# Reviewing a minibinder for the NuoC subunit of membrane-bound hydrogenase

The starting design was a helical minibinder of 74 residues, modelled against subunit NuoC of the membrane-bound hydrogenase MBH from Thermoprotei, possibly just one domain of it.

Target: MTTTVAQAGGFVKPNRRVFTVEPSRVRNVFLDLVRERGQEGFYVSTIVGVDLKEEGLIRVDYFVVLLPEEETVVFRTSVPRDNPVVDSIVDIVPGALSGELETHDLLGVLFRGNPHLRRGFFVPSDVAEKGVYPLRRG

Starting design: DIEAAFEALMARVRERAASDPEAALLLRLLRDRLRLYRRVRERFRENGGDVARLDARLGPFGTLAFHTLEYIDQ

Computed backbone of the complex, before any changes:
Amino acid sequence: MTTTVAQAGGFVKPNRRVFTVEPSRVRNVFLDLVRERGQEGFYVSTIVGVDLKEEGLIRVDYFVVLLPEEETVVFRTSVPRDNPVVDSIVDIVPGALSGELETHDLLGVLFRGNPHLRRGFFVPSDVAEKGVYPLRRG
Amino acid sequence: DIEAAFEALMARVRERAASDPEAALLLRLLRDRLRLYRRVRERFRENGGDVARLDARLGPFGTLAFHTLEYIDQ
Repeated sequence: MTTTVAQAGGFVKPNRRVFTVEPSRVRNVFLDLVRERGQEGFYVSTIVGVDLKEEGLIRVDYFVVLLPEEETVVFRTSVPRDNPVVDSIVDIVPGALSGELETHDLLGVLFRGNPHLRRGFFVPSDVAEKGVYPLRRG
Repeated sequence: DIEAAFEALMARVRERAASDPEAALLLRLLRDRLRLYRRVRERFRENGGDVARLDARLGPFGTLAFHTLEYIDQ
């Protein structure tokens, strides 16, 4: 069984395309993917949030596997650390639910329009009760 | 195997958990995430799903896994 992070070879980095997307355009990207490839033509394998404290941003990377070629591309967006809001994509891509919940629990990113957002899916109850976003650097 | 990947991450973090609160927190988060994954996997299998296809789509790479690897590599 192979994790994506366990594949650290030089070959992986040059072959992974990264597209920077404004937060307001993230939904449009996924609507376009559905239009171009259909609901079965891709999936979101994971969502990775990163606290870029020095830049005042939280980066949100959507890792998307295109089918049938099985190429992973990254759609990268950034939101202000003090107002970290991006529109949810779960109505377009149901498989994104766990990634949005995890990133919300761990970093405090609000996925606007996700009806399932609440603390405690991916953090212990004592962490959730304290209102702590454990992967933030401060 | 997603379980094996999480168990490997937990093993690497556990060495430091007694002396480093960040490692202890990561270990708690990893344990809870693995518990959740097991619940999802069992539900998927009960519905007749192919667990290998689930593992391929979910992957262990996410916010928690990424930050755990960053911690280990420091």

Binder helix 2 lay along the target's loops, with L25, L29 and L36 covering residues including F122, V123 and P134, while R28 and R33 formed salt bridges to target D126 and E102. At the start of helix 4, binder T63 hydrogen-bonded to the target strand at I47 and G49 and the target helix at E102 and T103. Binder F61, F66 and H67 also met that strand.

No experimental affinity data support this account; its structures and outcomes are all predictions. Each step applied one or more swaps to the baseline, the best design up to that point.

## Step 1: D to S at position 1, L to F at 29, L to R at 36, L to M at 64

Binder D1 had no lasting contact. L29 rested against target L106, V123 and P134, L36 against F122, and the backbone of L64 bonded to E102. The result was a predicted loss, and the variant could not be placed reliably. Extra bulk at 29 or charge at 36 may have disturbed the nonpolar patch.

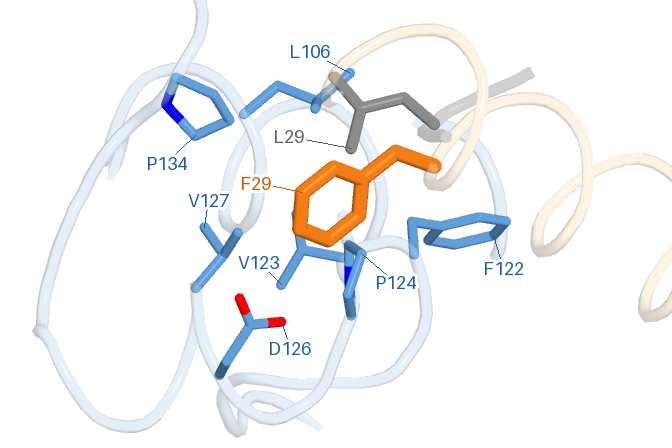
L to F at position 29, overlaid on the earlier pose near target L106, V123 and P134, with the old side chain gray, the new one orange and target residues blue. These views use one predicted model apiece and draw its polar contacts as dashes; only those that persist from model to model count as bonds in the text.

## Step 2: D to H at position 32, A to F at 56

Binder D32 in helix 2 only grazed target P124, and A56 in helix 3 made no lasting contact. A large predicted gain made this the baseline. H32 hydrogen-bonded to the backbone of target F121 and V123 and nestled against F122, V123 and P124, while F56 found no partner. Histidine probably mattered more, since its ring can both cover a loop and donate to carbonyls, which aspartate cannot, but neither swap was tried alone.

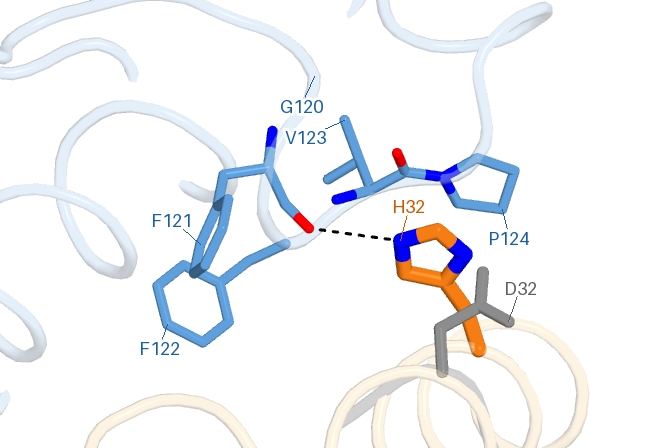
D to H at position 32, beside target G120 through P124.

## Step 3: L to I at position 26, R to H at 28, R to Q at 57, L to A at 64

Binder L26 brushed target L135, and R57 brushed G95 and S98. R28 lay on P124 and paired with D126, while L64 had its backbone bond to E102. The variant came out far behind in the prediction, with no dependable pose. Histidine is shorter than arginine and mostly uncharged, so losing the salt bridge is one plausible cause.

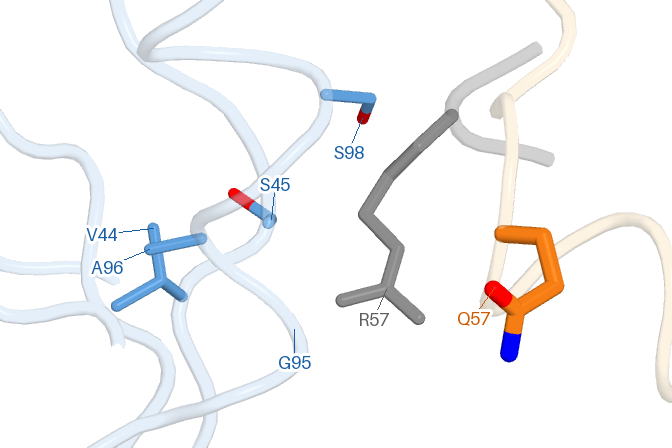
R to Q at position 57, overlaid on the earlier pose near target S45, G95 and S98.

## Step 4: L to F at position 26, L to K at 29, R to K at 33, F to D at 61

Binder L29 covered target L106 and P134, and R33 paired with E102 while leaning on F122. L26 lightly touched L135, as F61 did T46 and E102. These swaps were predicted to impair binding severely, and no clear pose emerged. Lysine at 29 would put charge on a nonpolar surface, and aspartate at 61 might repel target E102.

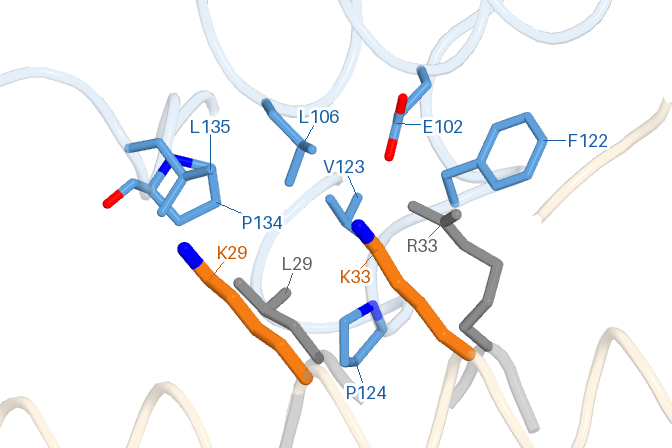
L to K at position 29 and R to K at 33, overlaid on the earlier pose near target E102, L106, F122 and P134.

## Step 5: A to R at position 5, R to S at 33, P to A at 60, F to Y at 66

Binder A5 and P60 had no lasting contacts. R33 met target E102 and F122, and F66 covered G10, F11, V48 and V50. The set was predicted to be beneficial and became the baseline.

R5 stayed clear of the target, S33 skimmed F122, A60 skimmed S98, E102 and F122, and Y66 still covered F11, V48 and V50. Binder F56 and F61 now reached target F122, and the G59 backbone bonded to T46. Removing the long arginine and rigid proline may have let this region settle closer. The salt bridge to E102 appeared dispensable.

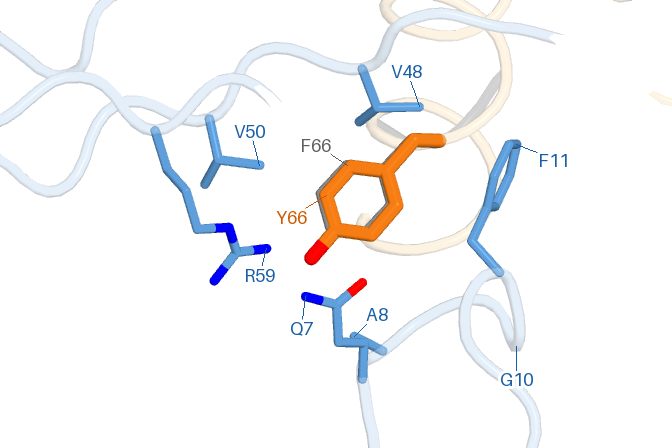
F to Y at position 66, near target F11, V48, V50 and R59.

## Step 6: R to V at position 57

Binder R57 in helix 3 had only slight contact with target Y43. Valine was predicted to be deleterious. It grazed target S98, and binder G62 gained a backbone bond to T46. These contacts do not explain the loss, though valine's poor fit to helices might.

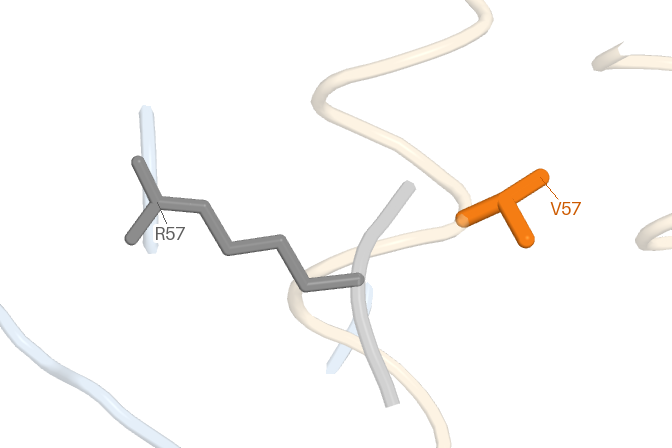
R to V at position 57, with the old binder overlaid on the new pose and no target residue close enough to draw.

## Step 7: G to K at position 59, E to L at 70

Binder G59, in the loop before helix 4, bonded through its backbone to target T46, and E70 brushed A8. A large predicted loss followed, leaving the pose uncertain. The loop may need glycine's small size or flexibility.

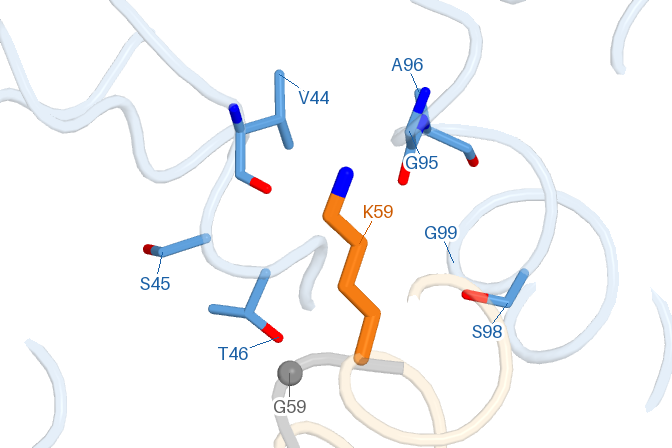
G to K at position 59, overlaid on the earlier pose near target T46, G95 and S98.

## Step 8: L to S at position 25, R to P at 57, A to G at 60, L to Q at 64

Binder L25 sat on target P134, and L64 bonded to E102 through its backbone. R57 grazed Y43, while A60 grazed S98, E102 and F122. This combination fell far behind in the prediction and had no reliable placement. Two leucines became polar, and proline may have distorted helix 3, so several causes are possible.

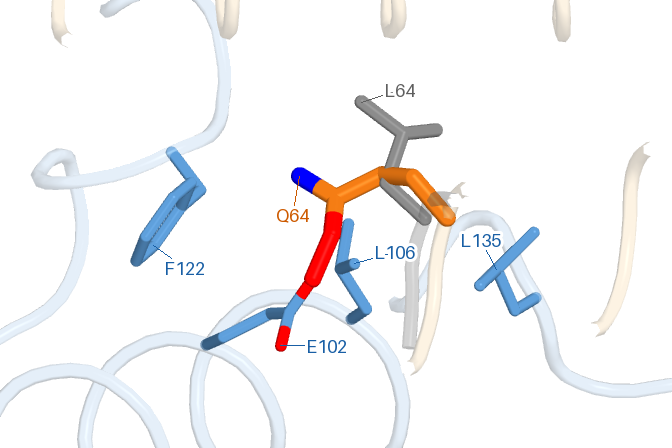
L to Q at position 64, near target E102, L106, F122 and L135.

## Step 9: L to H at position 25, E to D at 70

Binder L25 covered target P134, and E70 just reached A8. The pair was predicted to impair binding. H25 still covered P134, D70 lost its contact, and binder T63 moved against target G49. Histidine may suit the nonpolar proline less well, or aspartate may weaken helix 4.

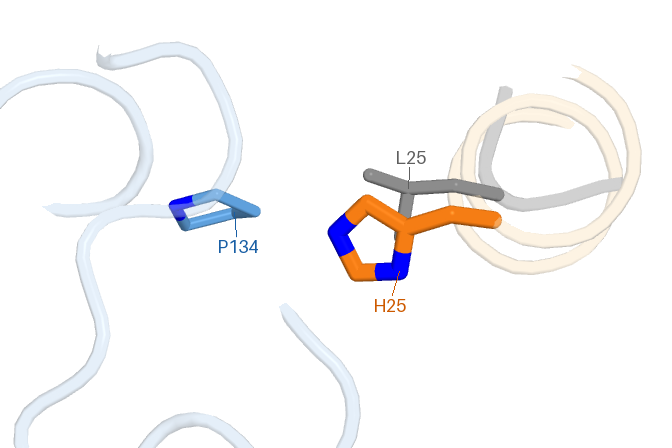
L to H at position 25, beside target P134.

## Step 10: H to N at position 67

In this baseline, binder H67 in helix 4 rested on target L135 but lacked its original bond to G49. Asparagine came out ahead in the prediction and was carried forward. N67 kept L135 and hydrogen-bonded to the G49 backbone. Binder T63 regained a backbone-to-backbone bond with target I47 and fitted against G49 and E102. The smaller amide probably let the helix seat more closely on the strand.

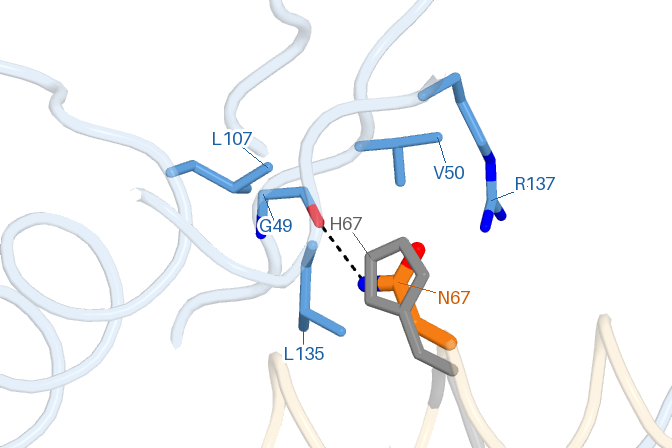
H to N at position 67, near target G49, V50 and L135.

## Step 11: L to R at position 26

Binder L26 in helix 2 made glancing contact with target L135. The swap brought a predicted loss. R26 touched L135 just as lightly, so the contacts offer no explanation.

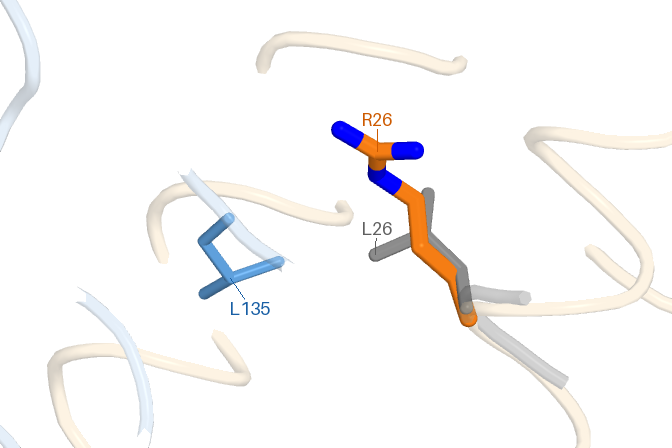
L to R at position 26, beside target L135.

## Step 12: L to I at position 25, L to W at 64

Binder L25 lay against target P134, and L64 contributed its backbone bond to E102. The swaps were predicted to be strongly deleterious, and no trustworthy pose remained. Tryptophan may have been too bulky so close to the bonds around binder T63.

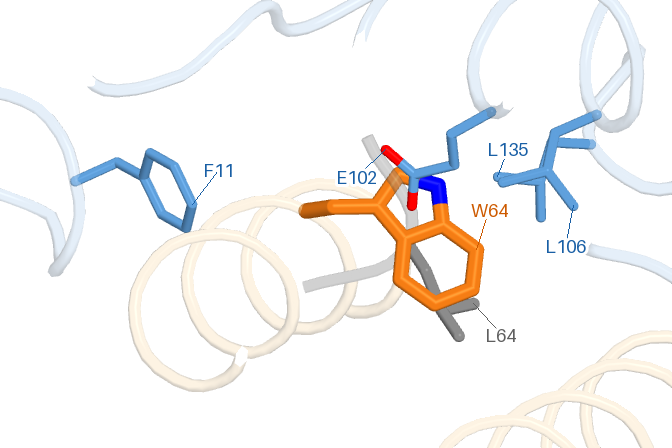
L to W at position 64, overlaid on the earlier pose near target E102, L106 and L135.

## Step 13: D to R at position 73

Binder D73, near the end of helix 4, skimmed target G9. The charge reversal was predicted to be neutral and was not kept. R73 made no lasting contact, consistent with a peripheral position.

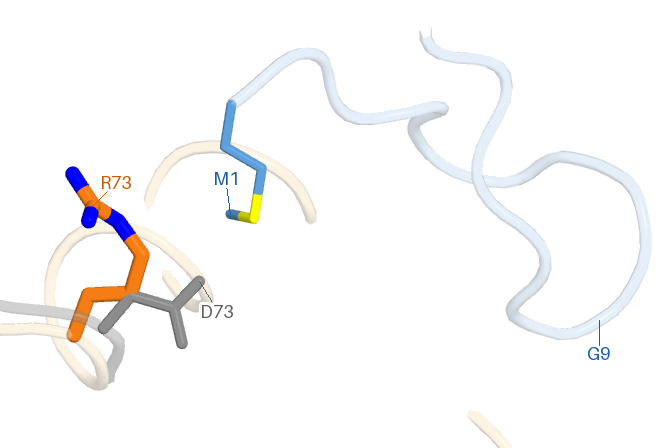
D to R at position 73, near target M1 and G9.

## Step 14: E to L at position 22, G to F at 59, L to I at 64, L to M at 69

Binder E22 had no partner, the backbones of G59 and L64 bonded to target T46 and E102, and L69 covered F11. The variant came out far behind in the prediction.

F59 lay against target S98, F121 and F122 without the T46 bond, and I64 kept its bond and added L135. M69 only brushed F11, L22 touched nothing, and R57 reached Y43. However, binder H32 lost its bond to target F121, and T63 lost its backbone-to-backbone bond with I47 and its contact with L107. The added bulk may have shifted both anchors.

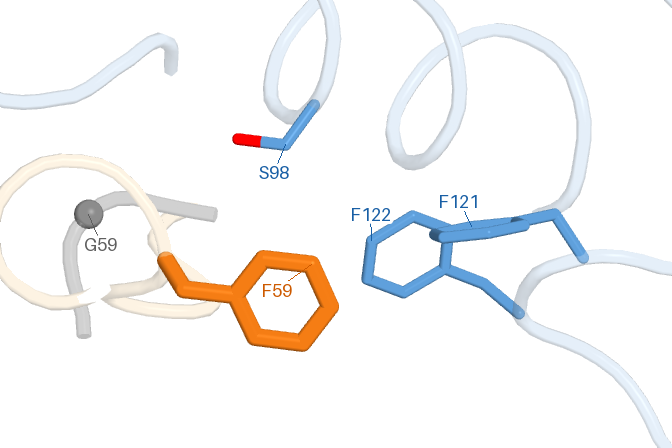
G to F at position 59, near target S98, F121 and F122, with the old binder overlaid on the new pose.

## Step 15: L to R at position 25, T to R at 63, L to K at 64, L to M at 69

Binder T63 bonded to target I47, G49, E102 and T103 and fitted against L106 and L107. L25 covered P134, L64 bonded to E102, and L69 covered F11. The predicted loss was large, with no convincing pose. Arginine probably could not fit threonine's tight site, although the other swaps may have contributed.

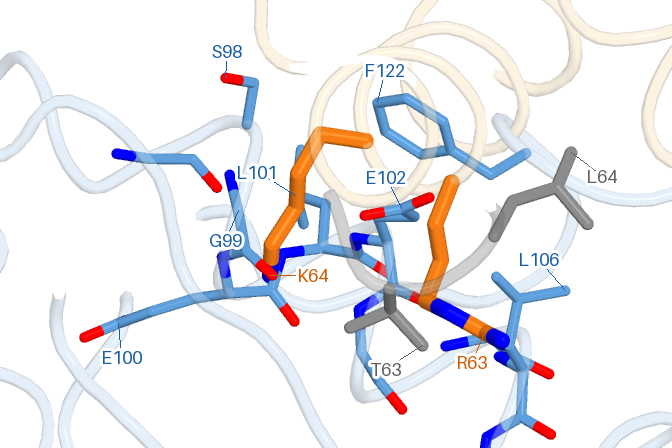
T to R at position 63 and L to K at 64, overlaid on the earlier pose near target E102, T103, L106 and L107.

## Step 16: L to R at position 25, F to M at 56, F to R at 61, T to P at 63

Binder L25 and F61 covered target P134 and F122, F56 brushed S45, and T63 held its hydrogen-bond network. The set was predicted to impair binding greatly and could not be positioned with confidence. Proline lacks both threonine's hydroxyl and its backbone NH, so it probably broke that network.

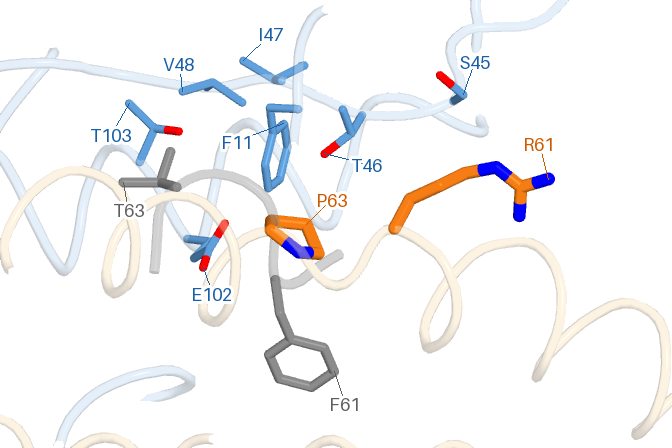
T to P at position 63 and F to R at 61, overlaid on the earlier pose near target T46, I47, E102 and T103.

## Step 17: H to D at position 32, A to P at 60, Y to F at 66, N to H at 67

Each swap restored a starting residue. Binder H32 gripped target F121 through P124, and A60 skimmed S98, E102 and F122. Y66 covered F11, V48 and V50 and bonded to target R59, while N67 bonded to G49 and touched L135. Reverting them gave a large predicted loss.

D32 merely grazed target P124, and F66 and H67 kept their packing without the hydrogen bonds. Binder T63 lost packing with G49 and L107. P60 gained contact and a backbone bond with target T46, apparently too little to compensate.

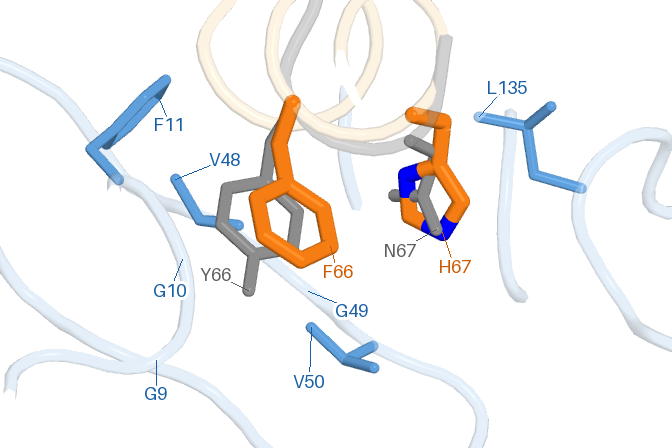
Y to F at position 66 and N to H at 67, near target F11, V48, G49, V50 and L135.

## Step 18: R to S at position 28, L to H at 36, F to L at 61, L to M at 64

Binder R28 met target P124 and D126, L36 covered F121 and F122, F61 covered F122, and L64 bonded to E102. The swaps were predicted to be highly deleterious, leaving no settled pose. Giving up both the salt bridge and the aromatic ring at 61 could explain this.

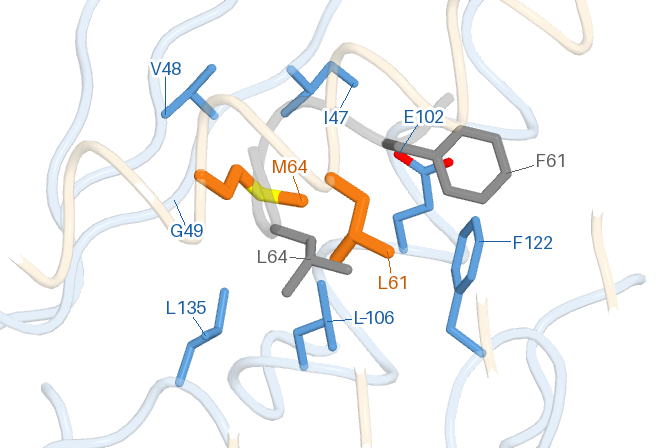
L to M at position 64 and F to L at 61, near target V48, E102, L106 and F122.

## Step 19: M to A at position 10, L to N at 36, L to Q at 69, D to R at 73

Binder M10 had no lasting contact, L36 covered target F121 and F122, L69 covered F11, and D73 skimmed G9. Together the swaps were predicted to improve binding, and all were kept.

N36 lay against target F121 and bonded to its backbone, while A10, Q69 and R73 had no partners. Binder H32 exchanged its bond to F121 for one to G120, S33 settled onto F122 with a bond to its backbone, and T63 lost L107. Asparagine may have helped this row of polar residues match the loop, though it was not tested alone.

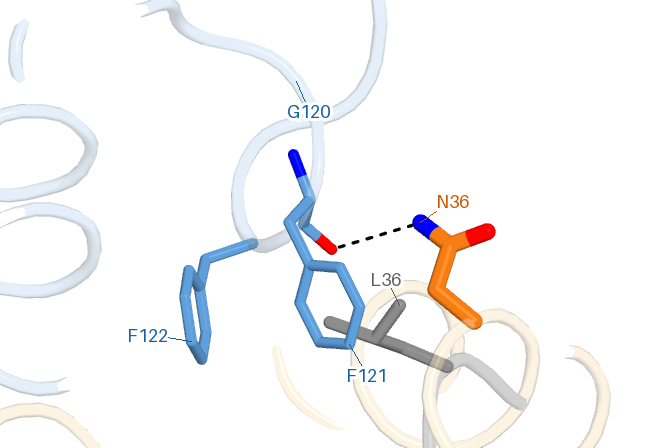
L to N at position 36, beside target G120, F121 and F122.

## The final design and what the target wants

The best design combined steps 2, 5, 10 and 19. It came out far ahead of the start in the prediction, with a confidently modelled interface.

Final design: DIEARFEALAARVRERAASDPEAALLLRLLRHSLRNYRRVRERFRENGGDVARLDFRLGAFGTLAYNTQEYIRQ

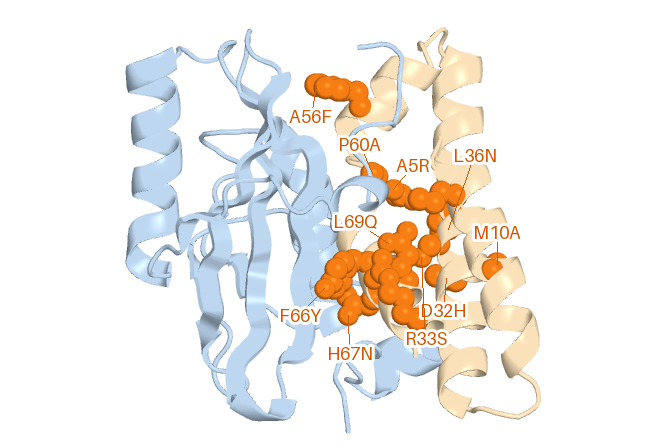
The whole final complex, with the target pale blue, the binder pale orange and side chains that differ from the start as orange spheres.

The predictions favor compact polar side chains facing the target's exposed backbone. Binder H32, S33 and N36 bonded along the loop from target G120 to V123. Binder T63 bridged the strand at I47 and G49 and the helix at E102 and T103, with N67 adding a bond to G49. Only N67 showed a predicted gain as a single swap.

Around these bonds, they favor leucines at binder positions 25 and 29 over target P134 and L106, and aromatic rings at 61 over F121 and F122 and at 66 over V48 and V50. They also favor arginine at 28, opposite target D126.

They disfavor bulk at binder position 59, charge at 25, 29 or 61, and replacing T63 or L64, although all that evidence came from combined swaps. Valine at 57 and arginine at 26 each gave a predicted loss alone, so even lightly contacting positions deserve care.